Q: The target is a translation initiation inhibitor from Hexamitidae, possibly a single domain of it: MPTPTFLVCPDVVKFENVGQIAVVNGMVYLGGSVGIDKSGTLHKTLEEQTRQTFDNIRKCLEYANSGLDCIVSLNIFLSTSLSDSEEARFNELYREVFCTPATRPCRCCVRAQLQEGLLVEVVNVVAAQK

The starting binder is a nanobody: QVQLQESGGGLVQAGGSLRLSCTYSGQNVIPVVVGWFRQAPGKERETVATINFFGRSTQYADAVKGRFTISRDNAKDTVYLEMNSLKPEDTAVYYCASPKLGGGSLDYKNWGQGTQVTVSS

The predicted pose of the binder on its target:
């Protein structure tokens, strides 16, 4: 039975109860990612949280010899507090991160009641190693 | 950088109460973990209480359990320390601080200036 290797990227926030990066059989699995930076702060705006979330994902994937272009699938939780125009703005930012339509990751996006202050959480990121 | 500012210190009789406030400002951000610390004359700085972003995960030093309560109100950008049943040994300068969280270590490098609490017998 293959046993995953767990890594911790020093430039990305690590939460006590959450494995940050797991590698097994050439695949990378990330813990839930949010817009908290390594200095321990959360920006209050959707745009800043979204950009920080994907920057954290990118750094974790690169630390595991992967990248944003290697993502197979991910799930997105958007706060129930967001308006339709804010969701549209999130999707504009998302398309900047994944700018090639033909290779965008498999995706599920839902609304959820996130912990207070969180506007976006990206979960179940699975990527291939390079 | 998030800036931290303590207030609410003062002179109080033993058995009395005070509420300290730690207001954070700058860059439109919320510090995810905030701690209260204290340093009495001639002693090392010690942890008093910590609170995470959600306000439900708190830790207290044994010497203050049951007497002190840490809480936060992110709408007011403030973390509180409610101090009840104060004793002369609680006399200290009280600081709030937030840690870096990169790589999983708590590294408290962002400190307020401190507020004096003096408990007379």
């Amino acid at each position: 039975m293959p046993t995953p290797t767990f890594l911790v990227c020093p430039d990305v926030v690590k939460f006590e109860n959450v494995g940050q990066i797991a590698v097994v059989n050439g695949m990378v699995y990330l813990g839930g990612s949010v817009g908290i930076d390594k200095s321990g702060t959360l920006h209050k705006t959707l745009e800043e949280q979204t950009r920080q979330t994907f920057d954290n994902i990118r750094k974790c994937l690169e630390y595991a010899n992967s990248g944003l272009d290697c993502i197979v699938s991910l799930n997105i939780f958007l706060s129930t507090s967001l308006s339709d125009s804010e969701e549209a703005r999130f999707n504009e930012l998302y398309r900047e991160v994944f700018c090639t339509p033909a290779t965008r990751p498999c995706r599920c996006c839902v609304r959820a009641q996130l912990q207070e202050g969180l506007l976006v959480e990206v979960v179940n990121v699975v990527a291939a190693q390079k | 950088q998030v800036q931290l500012q303590e207030s609410g210190g003062g002179l109080v009789q033993a058995g009395g109460s005070l509420r300290l406030s730690c207001t954070y400002s700058g860059q439109n951000v919320i510090p995810v973990v905030v701690g209260w610390f204290r340093q009495a004359p001639g002693k090392e700085r010690e942890t008093v209480a910590t609170i995470n972003f959600f306000g439900r995960s708190t830790q207290y030093a044994d010497a203050v359990k049951g007497r002190f309560t840490i809480s936060r109100d992110n709408a007011k950008d403030t973390v509180y320390l409610e101090m009840n049943s104060l004793k002369p040994e609680d006399t200290a300068v009280y600081y709030c601080a937030s840690p870096k969280l990169g790589g999983g270590s708590l590294d408290y490098k962002n400190w307020g200036q401190g507020t004096q609490v003096t408990v007379s017998s």

Where do they meet?

A: At a target strand, T41 to H43, and the loops around V13, G40 and Q115. The binder's CDR1 runs along the strand, CDR2 reaches Q115, and CDR3 lies against P10 to K14 and K38 to G40. Numbering is sequential along each chain, not by an antibody scheme. Every structure and outcome here is predicted, not measured.

Q: The binder's G103, in CDR3, forms backbone hydrogen bonds with target P10 and V12. Does G103D compromise predicted binding?

A: Yes, it does, and the starting design remains the baseline. No reliable pose emerges, perhaps because this close backbone approach leaves little room for a side chain.

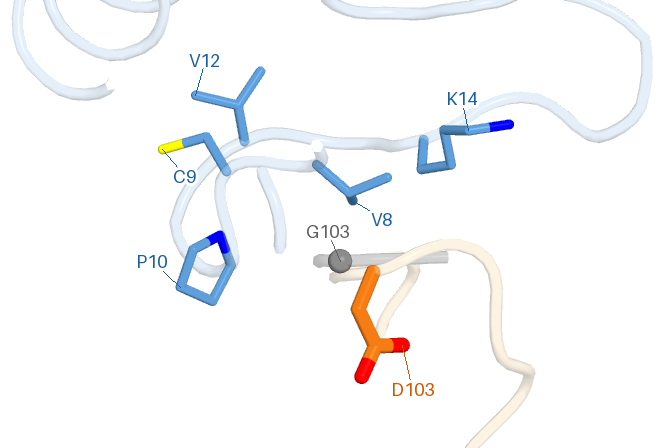
G103D near target P10, V12 and K14, with the old side chain gray, the new one orange and target residues blue. These views use one predicted model apiece and draw its polar contacts as dashes; the description keeps to bonds found in a majority of the models.

Q: Its neighbor G102 bonds backbone to backbone with target K38. Claim: G102Y makes a better binder. Agree or disagree?

A: Disagree; it is predicted to bind worse and is dropped. Tyrosine only grazes target P10 and K38, and the backbone bonds from binder positions 102 and 103 disappear, although binder F54 gains contact with target F15. The ring probably pushes CDR3 out of place.

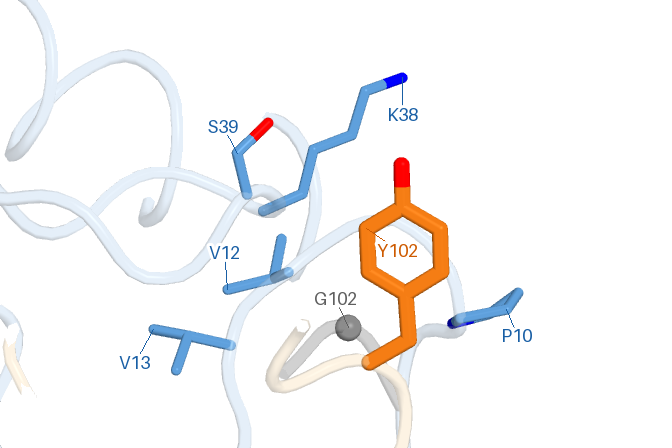
G102Y beside target P10, V13 and K38.

Q: Binder P99, also in CDR3, just brushes target S39 and G40. What does P99G do to the strength of the complex?

A: It greatly weakens it in the prediction, so proline stays. The variant has no dependable pose. With so little direct contact, proline's likely job is to hold the loop in shape, which flexible glycine would do poorly.

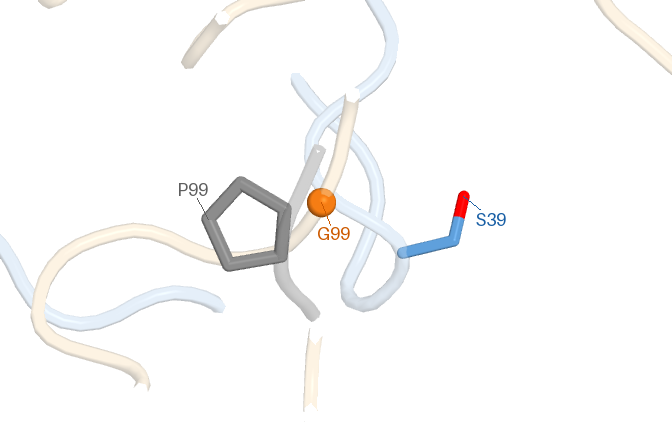
P99G next to target S39.

Q: In CDR1, I30 makes a backbone bond with target L42 and rests against K44. Is the I30T version a better binder?

A: No, it is predicted to be far poorer and is discarded. Its placement is uncertain. Threonine could make the same backbone bond, so the loss probably reflects its smaller, more polar side chain.

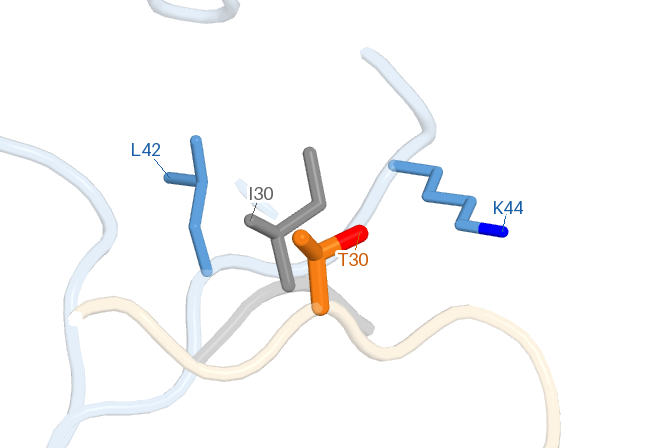
I30T with target L42 and K44.

Q: F54, in CDR2, leans on target Q115. Does the F54L variant lose affinity?

A: No, it gains predicted affinity and becomes the baseline. Leucine contacts target F15, I36 and L118 as well as Q115, while binder V32 loses touch with target T41. Settling into this largely hydrophobic patch plausibly helps, though that need not be unique to leucine.

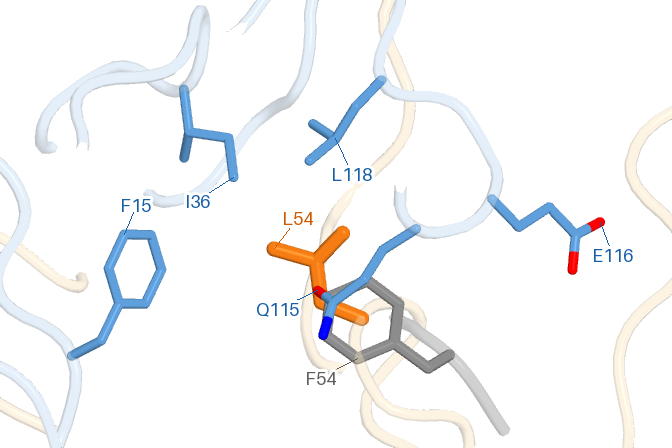
F54L among target F15, I36, Q115 and L118.

Q: In this baseline, binder F53 lies against target E116 and G117. Assess whether F53H damages binding.

A: It doesn't; predicted binding is about level, and the baseline keeps F53. Histidine still touches E116 and hydrogen-bonds to its backbone, but loses G117. The new bond may offset the lost packing.

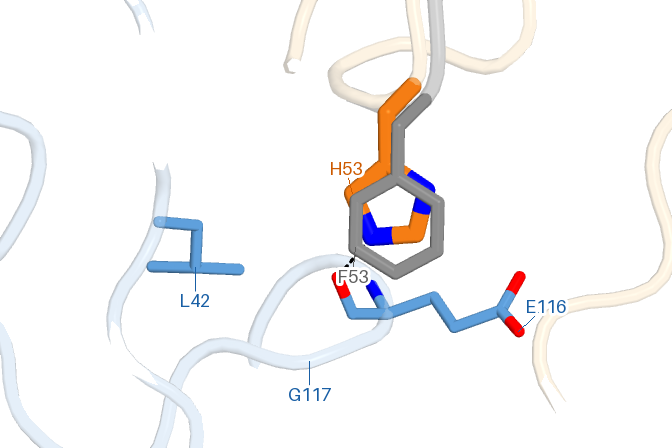
F53H near target L42, E116 and G117.

Q: K100, in CDR3, sits against target S39. Does K100L compromise binding?

A: No, it is a predicted improvement and joins F54L in the baseline. Leucine also touches S39, so the contacts don't explain the gain. Removing a positive charge near target K38 is one possible reason.

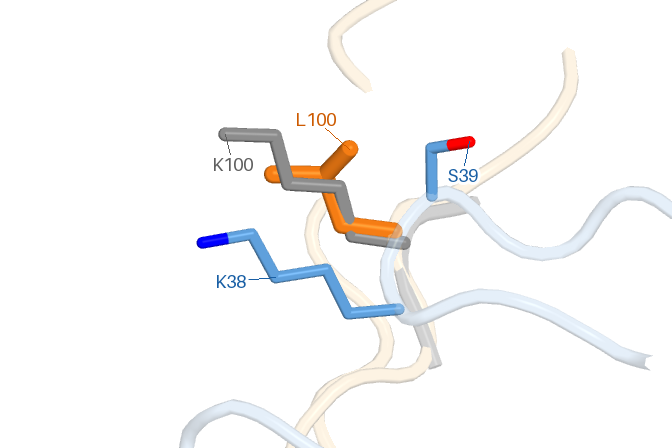
K100L beside target K38 and S39.

Q: CDR1's P31 makes only glancing contact with target G40. Claim: P31I beats the baseline. Agree or disagree?

A: Agree, it is expected to bind better, and it is carried forward. Isoleucine hardly touches G40 either, but binder I30 now packs against target L42. Replacing proline may let CDR1 fit the target's strand more closely.

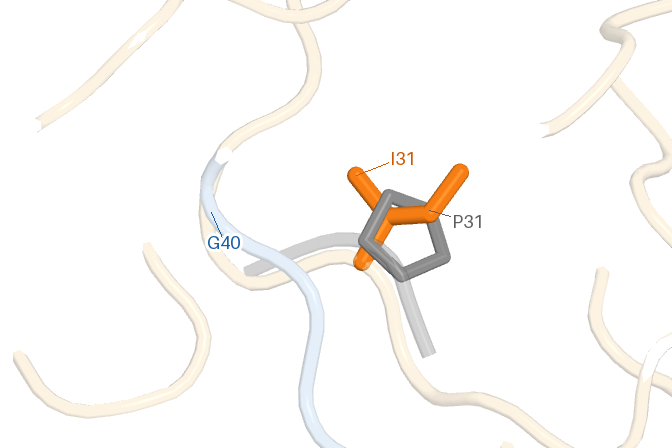
P31I next to target G40.

Q: D107, in CDR3, has no lasting contact with the target. What does D107E do to the strength of the complex?

A: Nothing notable in the prediction, so D107 stays. Glutamate keeps the charge and likewise makes no consistent contact.

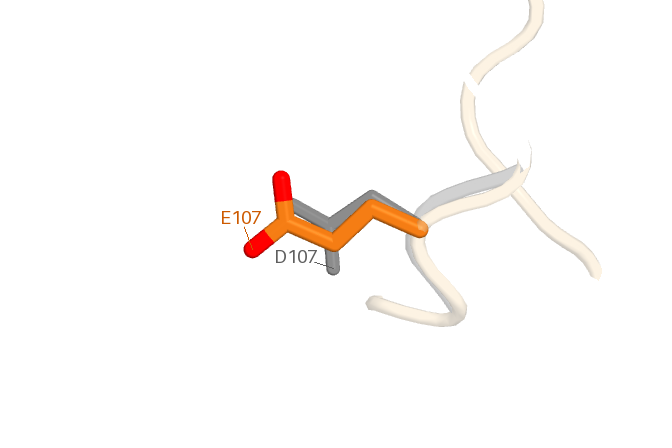
D107E, with no target residue close enough to be drawn.

Q: Binder G102 still has its backbone bond to target K38. Is the G102R version better than the baseline?

A: No, it is modelled as a far poorer binder and is set aside. Arginine only skims target P10 and K38. The K38 bond goes, as do those from binder L101 to target K14 and binder G103 to target P10. Since uncharged tyrosine also disrupts this loop, bulk is the likelier shared cause.

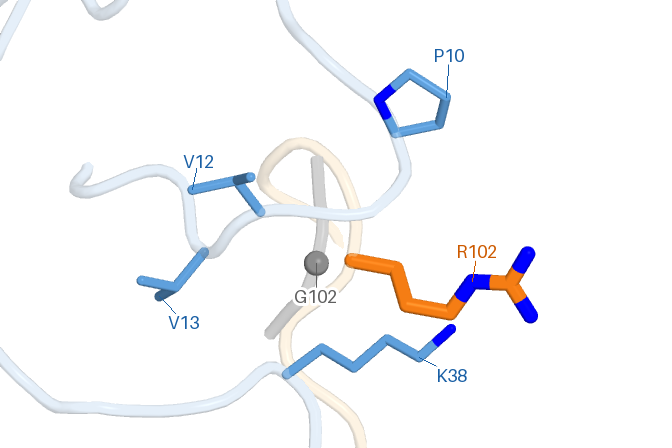
G102R beside target P10, V13 and K38.

Q: Binder L54 contacts target F15, I36, Q115 and L118. Does the reversion L54F lose affinity?

A: No, predicted affinity is roughly preserved, and L54 remains. Phenylalanine now reaches the same residues. With K100L and P31I present, either hydrophobic side chain seems to serve, so leucine's earlier advantage appears to depend on its surroundings.

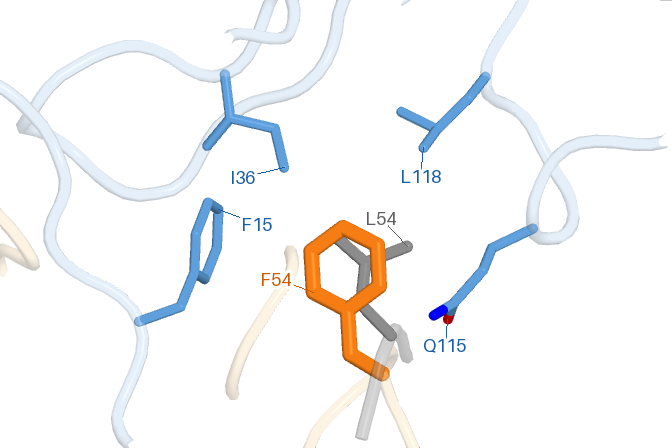
L54F among target F15, I36, Q115 and L118.

Q: Binder F53 still rests on target E116 and G117. Assess whether F53Y damages binding.

A: It does; predicted binding suffers badly, and F53 is retained. No trustworthy pose is found. Histidine is tolerated in an earlier round, so tyrosine's extra length is a more plausible culprit than polarity alone.

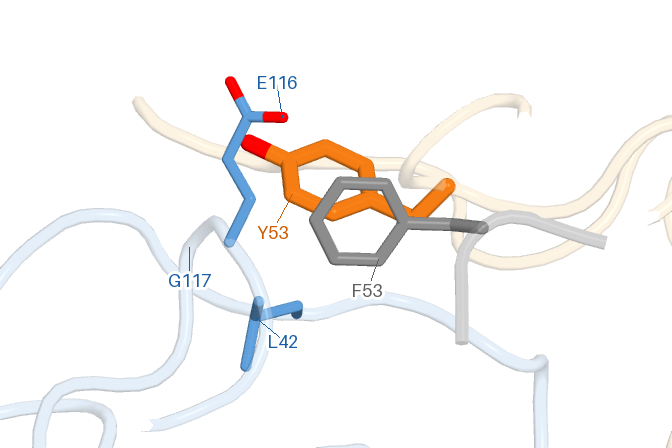
F53Y near target L42, E116 and G117.

Q: L101, in CDR3, packs against target V13 and G40 and makes backbone bonds with K14 and K38. Does L101P compromise binding?

A: Yes, severely in the prediction, so leucine stays. The variant cannot be placed with confidence. Proline has no backbone NH to donate, restricts the loop and lacks leucine's reach, any of which could matter.

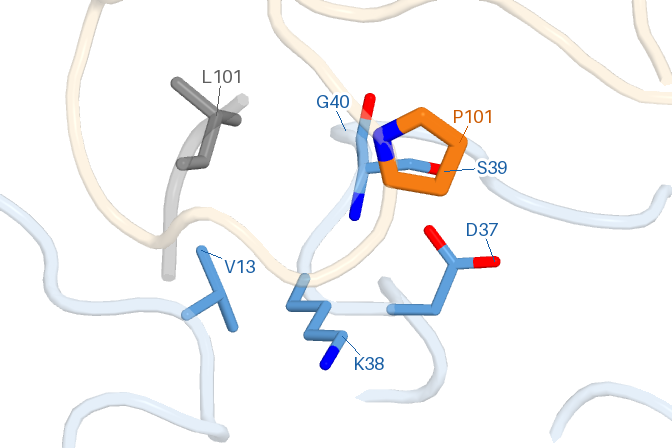
L101P, laid onto the earlier design's pose, with target V13, K38 and G40.

Q: Binder G103 still bonds to the backbone of target P10 and V12. Claim: on the current baseline, G103D binds better. Agree or disagree?

A: Disagree; it is predicted to bind far worse and is again dropped. Aspartate merely brushes target V8 and K14. Its backbone bonds vanish, along with binder G102's bond to target K38, which supports the idea that glycine allows this close fit.

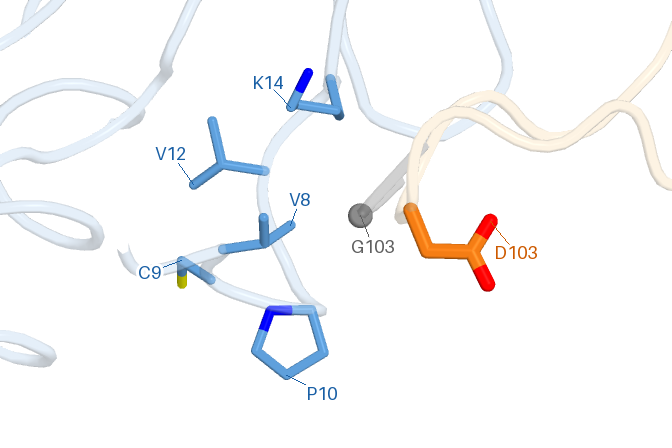
G103D near target V8, P10, V12 and K14.

Q: What does G102F, at the glycine bonded to target K38, do to the strength of the complex?

A: It sharply weakens the predicted complex, and the baseline stands. No credible pose results. Like tyrosine and arginine, phenylalanine is probably too large here, though small replacements are untested.

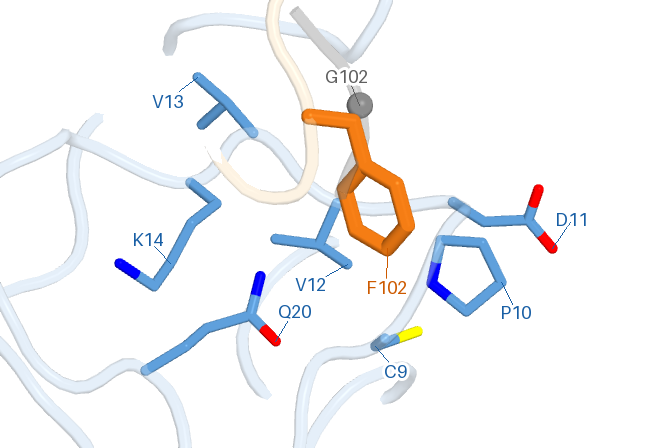
G102F, laid onto the earlier design's pose, near target P10, V12, V13 and K14.

Q: V32, in CDR1, packs against target I36 and G40 and shares a backbone bond with G40. Is the V32N version a better binder?

A: No, it is expected to be much poorer, so valine stays. The pose is unresolved. A polar amide is probably a bad match for the nonpolar surface around I36.

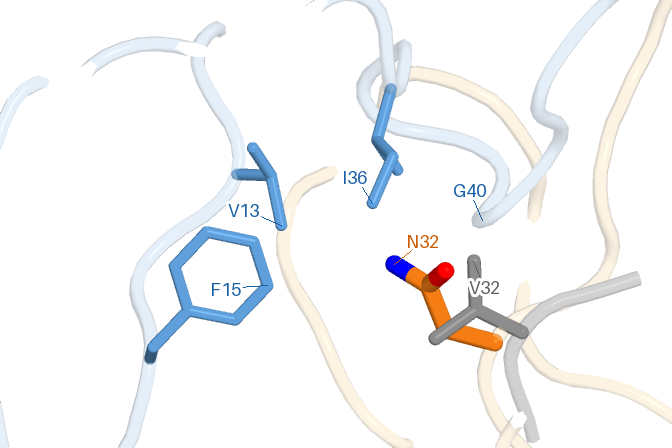
V32N, laid onto the earlier design's pose, with target V13, F15, I36 and G40.

Q: Which design comes out best overall?

A: The one carrying F54L, K100L and P31I. It is predicted to bind far better than the start, with moderate confidence in its interface. Its sequence is: QVQLQESGGGLVQAGGSLRLSCTYSGQNVIIVVVGWFRQAPGKERETVATINFLGRSTQYADAVKGRFTISRDNAKDTVYLEMNSLKPEDTAVYYCASPLLGGGSLDYKNWGQGTQVTVSS

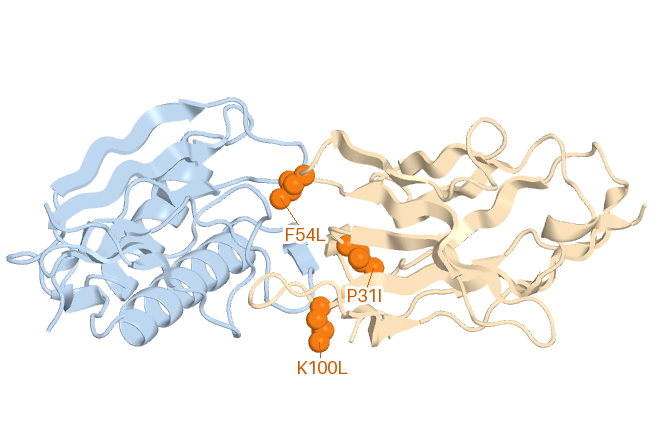
The whole final complex, with the target pale blue, the binder pale orange and the side chains that differ from the start as orange spheres.

Q: What does this target want from a binder?

A: The predictions favor close backbone pairing backed by hydrophobic side chains. Binder N28, I30 and V32 bond to the backbone of target K44, L42 and G40, while framework D77 forms a salt bridge with K44. Binder L101, G102 and G103 bond to target P10, V12, K14 and K38.

In the binder, they favor isoleucine at 30 and 31, valine at 32, proline at 99, leucine at 100 and 101, and glycine at 102 and 103. Position 54 suits leucine or phenylalanine against the target's F15, I36 and L118 patch, and 53 accepts phenylalanine or histidine. They argue against bulk at 102, aspartate at 103, tyrosine at 53, glycine at 99, proline at 101, and polar replacements such as threonine at 30 or asparagine at 32.